The target is the quinol monooxygenase YgiN from Pseudomonadota.

Target sequence: MTIIVAGKLLLKAGMREEFIEKSIPAILLARQNKACVDFSVSPDSVDANRVNIFEQWTTEEALTKFRDSGPESDTLSMVEVVDIKEFTL

Starting nanobody, numbered sequentially along its chain: DVQLQESGGGLVQAGGSLRLSCAASGSPLIFLTVGWWRQAPGKEREFVARINVNGDISLADSVKGRFTISIDSAENTLALQMNRLKPEDTAVYYCFASLLGPYWGQGTQVTVSS

A model of the two together, with the target as the first chain:
């Protein structure tokens, strides 16, 4: 089973650098998970207030546990628009 | 500034119903993973219900058929309708919203008397 989580976040003006920095603990935790093939939060090359999300998981259980656990994060306060989808291949 | 505020908890007799609400400010809930967990005294926090980013709903086996989760996008609130309540449903109920990790509300107490 392959689950892709992909899309974009539009951030409040000036927040992108801090958002990415504060996302690093979640990225490192995900990449240590055996069911996580890849996990990235990347600045968009065109829109300075945009980040692009890509995640690949081998099981829905692992993705679900990751979403429901881990360190509490205040990155949500920096986000204006969430446009992310999950795709099961 | 994201805030999650739970309400609607209280005391109810077994077989009764309650509706929990979680009002969110600062960010729209409709495109996040959102849901409810609960914690009874002396027990670990347990999953109750979730809506993922695609709008797919998951419920713990212990609440299937009795609980319904929904989002009111106009009011930006997450709701948990709890029917046919049992004493074992007694717990503090926490709403959460998750992007890369969870952000938790402060909890609302639900007590079901027999």
């Amino acid at each position: 089973m392959t689950i892709i989580v992909a899309g974009k976040l539009l951030l409040k003006a000036g927040m992108r650098e801090e958002f990415i920095e504060k996302s690093i603990p979640a990225i490192l935790l995900a990449r240590q998970n055996k069911a996580c093939v890849d996990f990235s939060v990347s600045p968009d090359s065109v829109d300075a207030n945009r980040v692009n999300i890509f995640e690949q998981w081998t099981t829905e259980e692992a993705l679900t546990k990751f979403r429901d656990s881990g360190p509490e994060s205040d990155t949500l306060s920096m986000v204006e628009v969430v446009d992310i989808k999950e795709f099961t291949l | 500034d994201v805030q999650l505020q739970e309400s609607g908890g209280g005391l109810v007799q077994a077989g009764g119903s309650l509706r929990l609400s979680c009002a969110a400010s600062g960010s729209p809930l409709i495109f996040l993973t959102v849901g409810w967990w609960r914690q009874a005294p002396g027990k670990e926090r347990e999953f109750v219900a979730r809506i993922n980013v695609n709008g797919d709903i998951s419920l713990a086996d212990s609440v299937k058929g009795r609980f319904t989760i929904s989002i009111d996008s106009a009011e930006n609130t997450l709701a948990l309708q709890m029917n046919r309540l049992k004493p074992e449903d007694t717990a503090v109920y926490y709403c959460f919203a998750s992007l890369l990790g969870p952000y938790w509300g402060q909890g609302t107490q639900v007590t079901v008397s027999s």

All structures here are computed, and every verdict on binding rests on how a predicted interface is rated, not on measurement.

The starting nanobody is the first baseline. Asp56Glu lengthens an acidic side chain in its CDR2 that has no steady contact with the target. The change is predicted to be harmless. Glutamate finds no partner either, which probably explains the lack of effect, and the baseline stays.

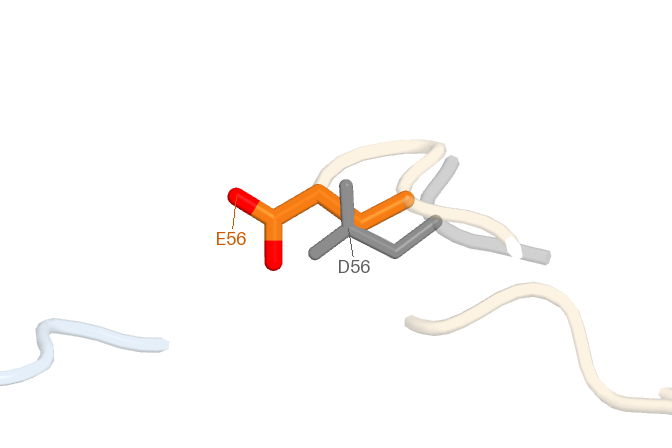
Asp56Glu, with no target residue near enough to draw; close-ups show old side chains in gray, new ones in orange and target residues in blue. Here and below, any dashes link polar atoms that lie close in one sampled model; the text follows the consensus of the predictions, so the two can differ.

Gly26Asp + Ser27Thr + Pro102Tyr alters CDR1 and CDR3 together. Gly26 has no steady contact, Ser27 lies against target Leu76, and Pro102 rests on target Asp68 and Ser69. The variant comes out behind in the prediction and is dropped. It cannot be placed reliably on the target, so no contacts are available to single out a cause.

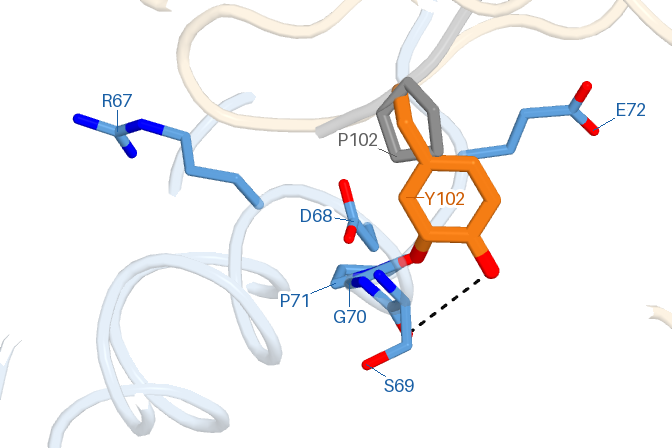
Pro102Tyr beside target residues Arg67 to Glu72.

Pro28Arg + Pro102Thr replaces two prolines, one grazing target Glu80 and the other on Asp68 and Ser69. The modelled interaction is about as strong as before, and neither change is kept. Arg28 finds no steady partner, while Thr102 hydrogen-bonds to the backbone of target Arg67. Losses elsewhere may offset that bond: binder Arg50 gives up its salt bridge to target Asp68, and binder Leu32 and Leu99 leave target Val82 and Phe19, respectively.

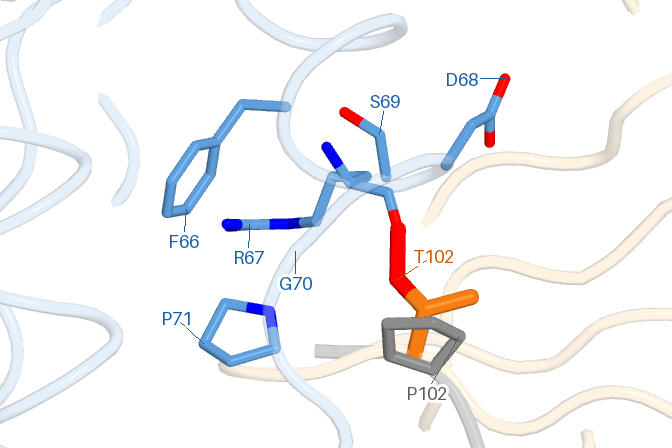
Pro102Thr beside target residues Phe66 to Pro71.

Pro102Tyr alone puts an aromatic ring in place of the proline that meets target Asp68 and Ser69. It is predicted to diminish binding and is discarded. Tyr102 touches Ser69 and forms backbone hydrogen bonds with target Pro71 and Ser73, but the binder loses packing on target Phe19, Val82 and Lys85. Accommodating the large ring may shift the rest of the interface.

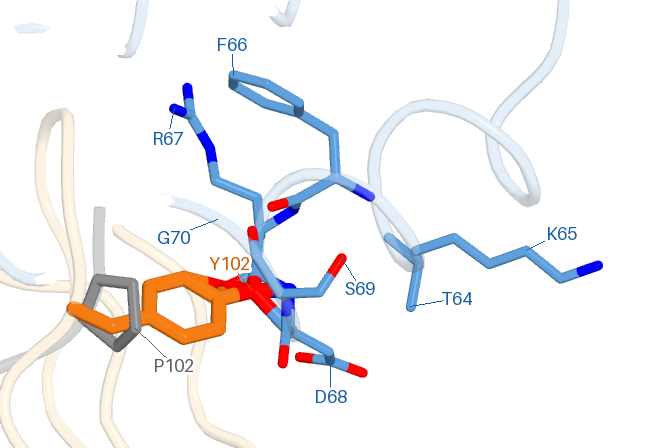
Pro102Tyr beside target residues Thr64 to Gly70.

Tyr103Gln changes a CDR3 residue that only brushes the target loop at Glu72, Ser73 and Asp74. The prediction puts it level with the baseline, which stands. Glutamine settles against target Leu76, apparently a fair trade for the ring's light contacts.

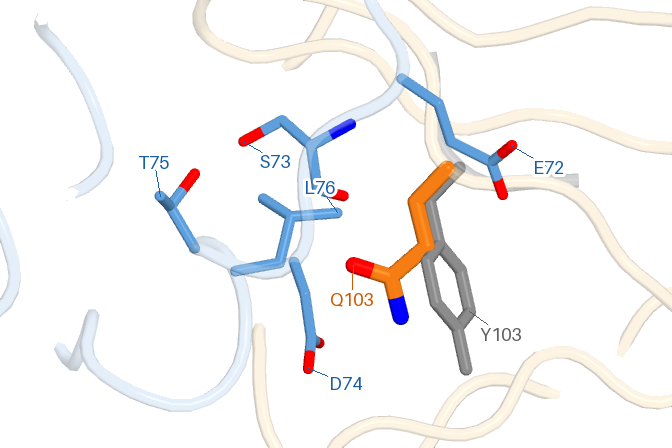
Tyr103Gln beside target residues Glu72 to Leu76.

Ser58Thr adds a methyl group to a CDR2 residue with no lasting target contact. Predicted binding is essentially unchanged, and serine stays. Threonine also fails to engage the target, so the methyl group seems to have nothing to act on.

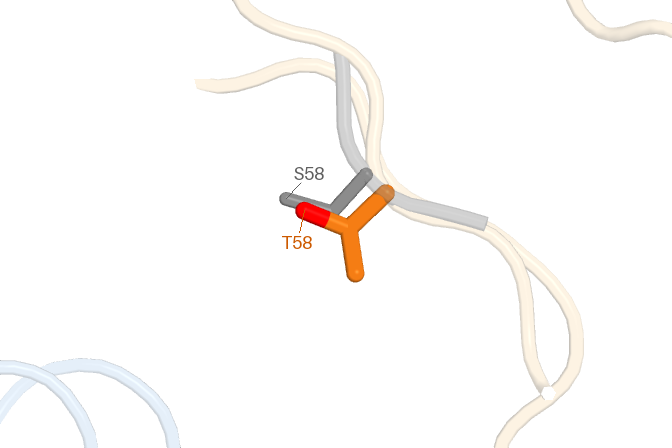
Ser58Thr, with no target residue near enough to draw.

Next comes Thr33Ile + Leu100Met + Gly101Tyr. In CDR1, Thr33 grazes target Arg67. In CDR3, Leu100 sits against target Phe19, Ser23, Phe39 and Val41, while Gly101 lightly touches Arg67, Ser69 and Pro71. The modelled interaction gets weaker, and the set is rejected. No dependable binding arrangement emerges. Crowding by a ring in place of glycine, or a poorer fit of methionine in the largely hydrophobic patch, is plausible, but the changes cannot be separated.

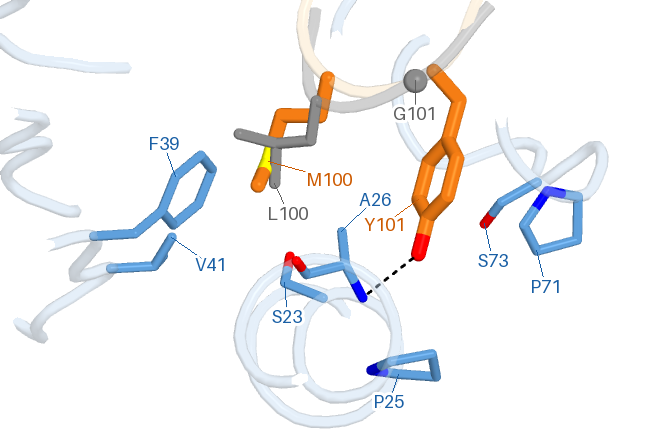
Leu100Met and Gly101Tyr with target Ser23, Pro25, Ala26, Phe39, Val41, Pro71 and Ser73.

Leu32Ile + Asn52Asp + Pro102Thr spans all three CDRs. Leu32 contacts target Leu76 and Val82, Asn52 hydrogen-bonds to Glu86, and Pro102 rests on Asp68 and Ser69. This variant comes out ahead in the prediction and becomes the baseline.

Ile32 keeps only Val82, and Asp52 loses the bond to Glu86. Thr102, however, hydrogen-bonds to the backbone of target Gly70, and its own backbone pairs with Pro71 and Ser73. Nearby, binder Tyr103 gains a hydrogen bond to target Thr75, Leu100 reaches target Ile53, and Leu99 trades target Phe19 for Val79. Unlike proline, threonine has a backbone NH and a hydroxyl to offer the target loop, and it is far smaller than tyrosine. A better seated CDR3 is thus a likely reason, although threonine brought no gain alongside Arg28 and cannot take sole credit.

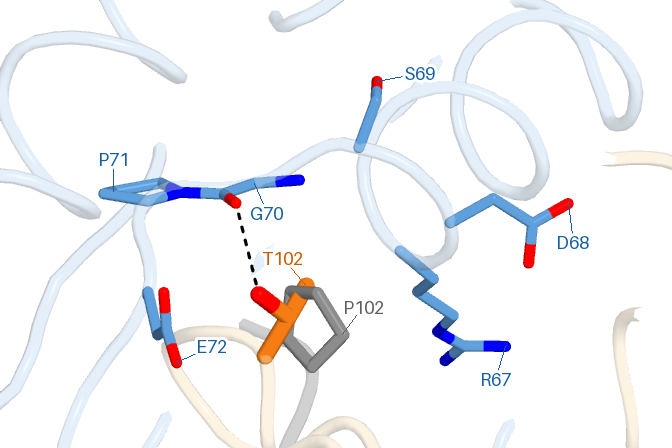
Pro102Thr beside target residues Arg67 to Glu72.

Ile30Val + Ala97Ile shrinks a CDR1 residue that skims target Val82 and enlarges a CDR3 residue that skims Leu76. The pair is predicted to be very harmful and is set aside. The binder no longer has a trustworthy placement. There may be no room for isoleucine at the base of CDR3, though that change is not tested alone.

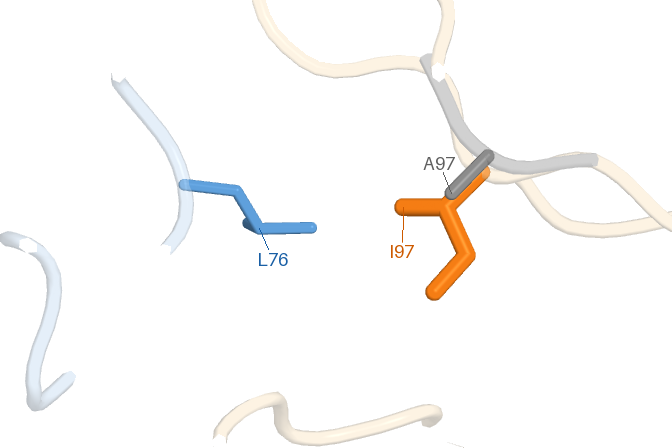
Ala97Ile beside target Leu76.

Asp56Glu returns on the new baseline, where Asp56 still has no steady partner. This time the modelled interaction gets weaker, so aspartate stays. Glu56 makes no steady contact and binder Val53 gains packing on target Glu86, neither of which explains the decline.

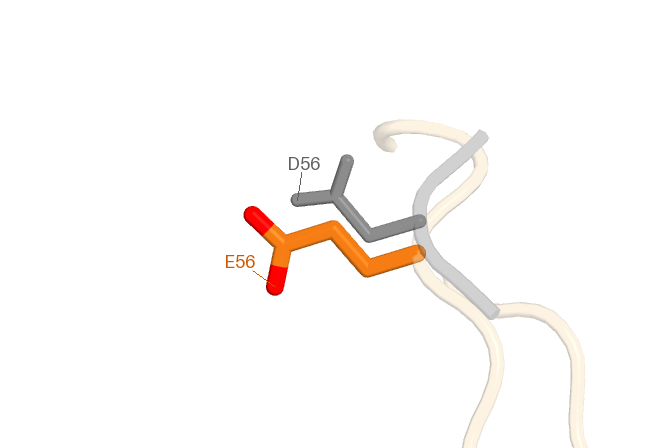
Asp56Glu, with no target residue within drawing range.

Ser58Thr is also repeated, with Ser58 still free of steady target contacts. The variant falls behind in the prediction and is not kept. Thr58 stays unengaged and binder Val53 again picks up target Glu86, leaving no evident cause. A change that looks neutral in one background need not be neutral in another.

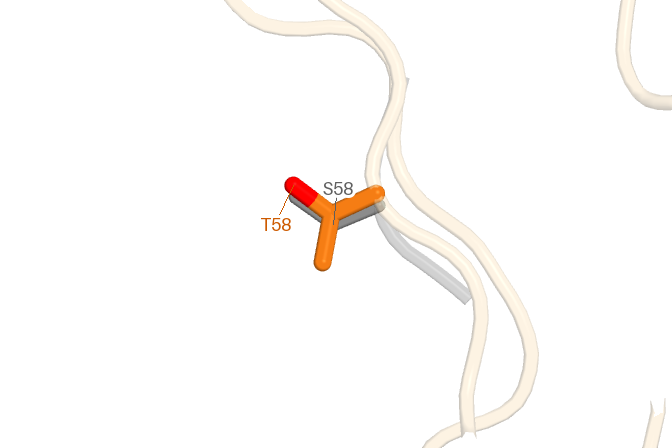
Ser58Thr, with no target residue within drawing range.

Pro28Lys + Leu99Phe + Tyr103Val changes three interface residues. Pro28 now packs against target Glu80, and Leu99 against Leu9 and Val79. Tyr103 lies along target Ser73 to Leu76 and hydrogen-bonds to Thr75. The combination is predicted to diminish binding sharply and is abandoned. No reliable complex is found. Valine cannot reproduce tyrosine's reach or hydroxyl, and phenylalanine may overfill the leucine's site, but the blame cannot be apportioned.

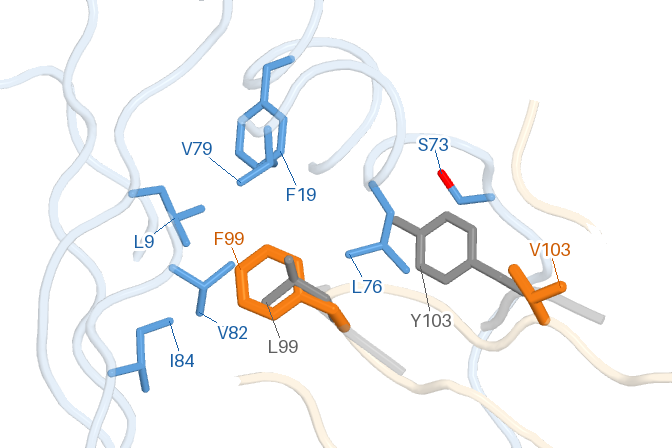
Leu99Phe and Tyr103Val with target Leu9, Phe19, Ser73, Leu76, Val79, Val82 and Ile84.

Pro28Arg + Ile30Val replaces the CDR1 proline on target Glu80 and trims the isoleucine that skims Val82. The variant comes out behind in the prediction, leaving the baseline in place. Neither new residue holds a contact, even though arginine could in principle pair with Glu80. Binder Arg50 switches its salt bridge from target Asp68 to Glu60, Ser98 and Thr102 lose their bonds to the backbone of target Arg67 and Gly70, and binder Asp52 approaches the like-charged target Glu86. A new bond from binder Thr33 to target Arg67 apparently does not compensate.

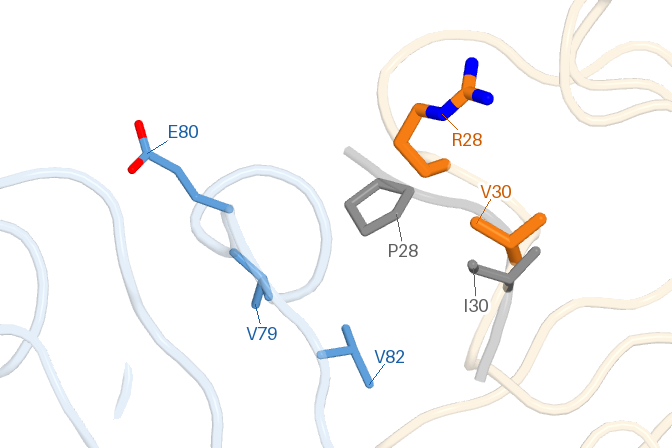
Pro28Arg and Ile30Val with target Val79, Glu80 and Val82.

Pro28Arg + Thr102Pro removes the same proline from target Glu80 and replaces the threonine bonded to Gly70, Pro71 and Ser73. The pair is predicted to be harmful and is not adopted. Arg28 again has no partner, and Pro102 lies along target Arg67 to Gly70 without the hydrogen bonds. The salt bridge to Asp68 disappears, as does CDR3 packing on target Val79 and Ile53. Either change could contribute, but that bridge has been lost in every variant carrying Arg28, which suggests that Pro28 helps position the binder.

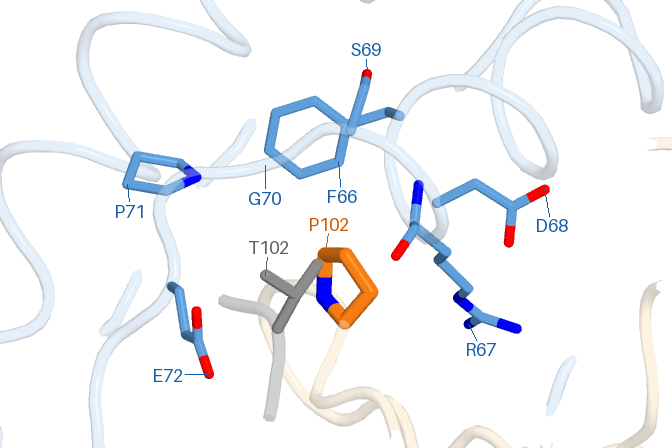
Thr102Pro beside target residues Phe66 to Glu72.

Leu29Ile moves the branch point of a CDR1 side chain that has no steady target contact. The change is predicted to boost binding and joins the baseline. Ile29 makes no steady contact either, and binder Leu100 loses its packing on target Ile53. The contacts do not account for the gain, which might come from the shape of CDR1.

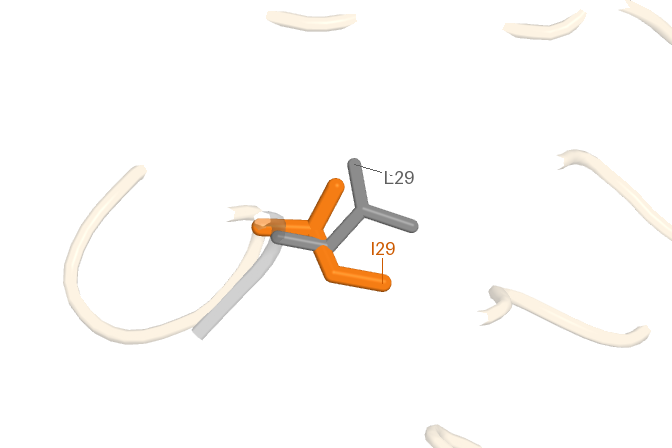
Leu29Ile, with no target residue near enough to draw.

Ile30Ala + Thr33Ser shortens two CDR1 side chains that graze target Val82 and Arg67, respectively. The modelled interaction gets stronger, and both changes are kept. The smaller residues make the same light contacts, so no new bond explains the result. Less bulk may let the loop settle more easily, though either change could be responsible.

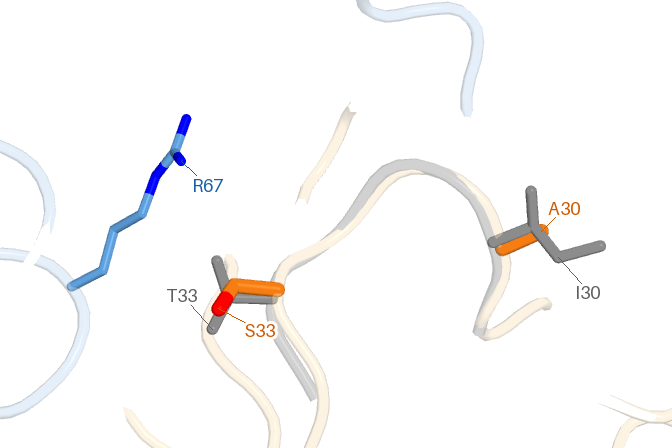
Ile30Ala and Thr33Ser, with target Arg67.

This variant is the best overall, carrying Leu29Ile + Ile30Ala + Leu32Ile + Thr33Ser + Asn52Asp + Pro102Thr. It comes out far ahead of the starting nanobody in the prediction, and its interface is modelled with confidence.

Final sequence: DVQLQESGGGLVQAGGSLRLSCAASGSPIAFISVGWWRQAPGKEREFVARIDVNGDISLADSVKGRFTISIDSAENTLALQMNRLKPEDTAVYYCFASLLGTYWGQGTQVTVSS

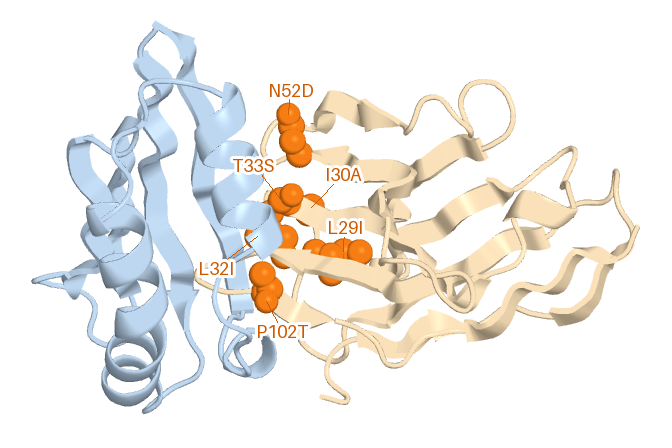
The final complex, with the target in pale blue, the binder in pale orange and side chains that differ from the start as orange spheres.

The predictions favor a binder whose CDR3 combines hydrophobic packing with hydrogen bonds. Leucines at binder positions 99 and 100 cover target Leu9 and the patch formed by Phe19, Ser23, Phe39 and Val41. Small hydroxyl-bearing residues, Ser98 and Thr102, bond to the target backbone at Arg67 and Gly70. Tyr103 bonds to target Ser73 and Thr75, while Trp104 rests on Glu72.

Around this center, target Asp68 is met by the positive charge of binder Arg50 and the rings of Trp37 and Phe96. The target strand from Glu80 to Glu86 takes nonpolar packing from binder Pro28, Phe31, Ile32 and Val53, with a backbone hydrogen bond from Asn54. Within CDR1, the models prefer isoleucine at 29 and the small pair Ala30 and Ser33.

The predictions argue against tyrosine at binder position 102 and against lengthening Asp56 or Ser58. With less certainty, since these changes came in combinations, they also disfavor basic residues at 28, extra bulk at 97, 99 or 101, and valine at 103. Binder Asp52 ends up close to the like-charged target Glu60, so its presence in the best design is not evidence that an acid is wanted there.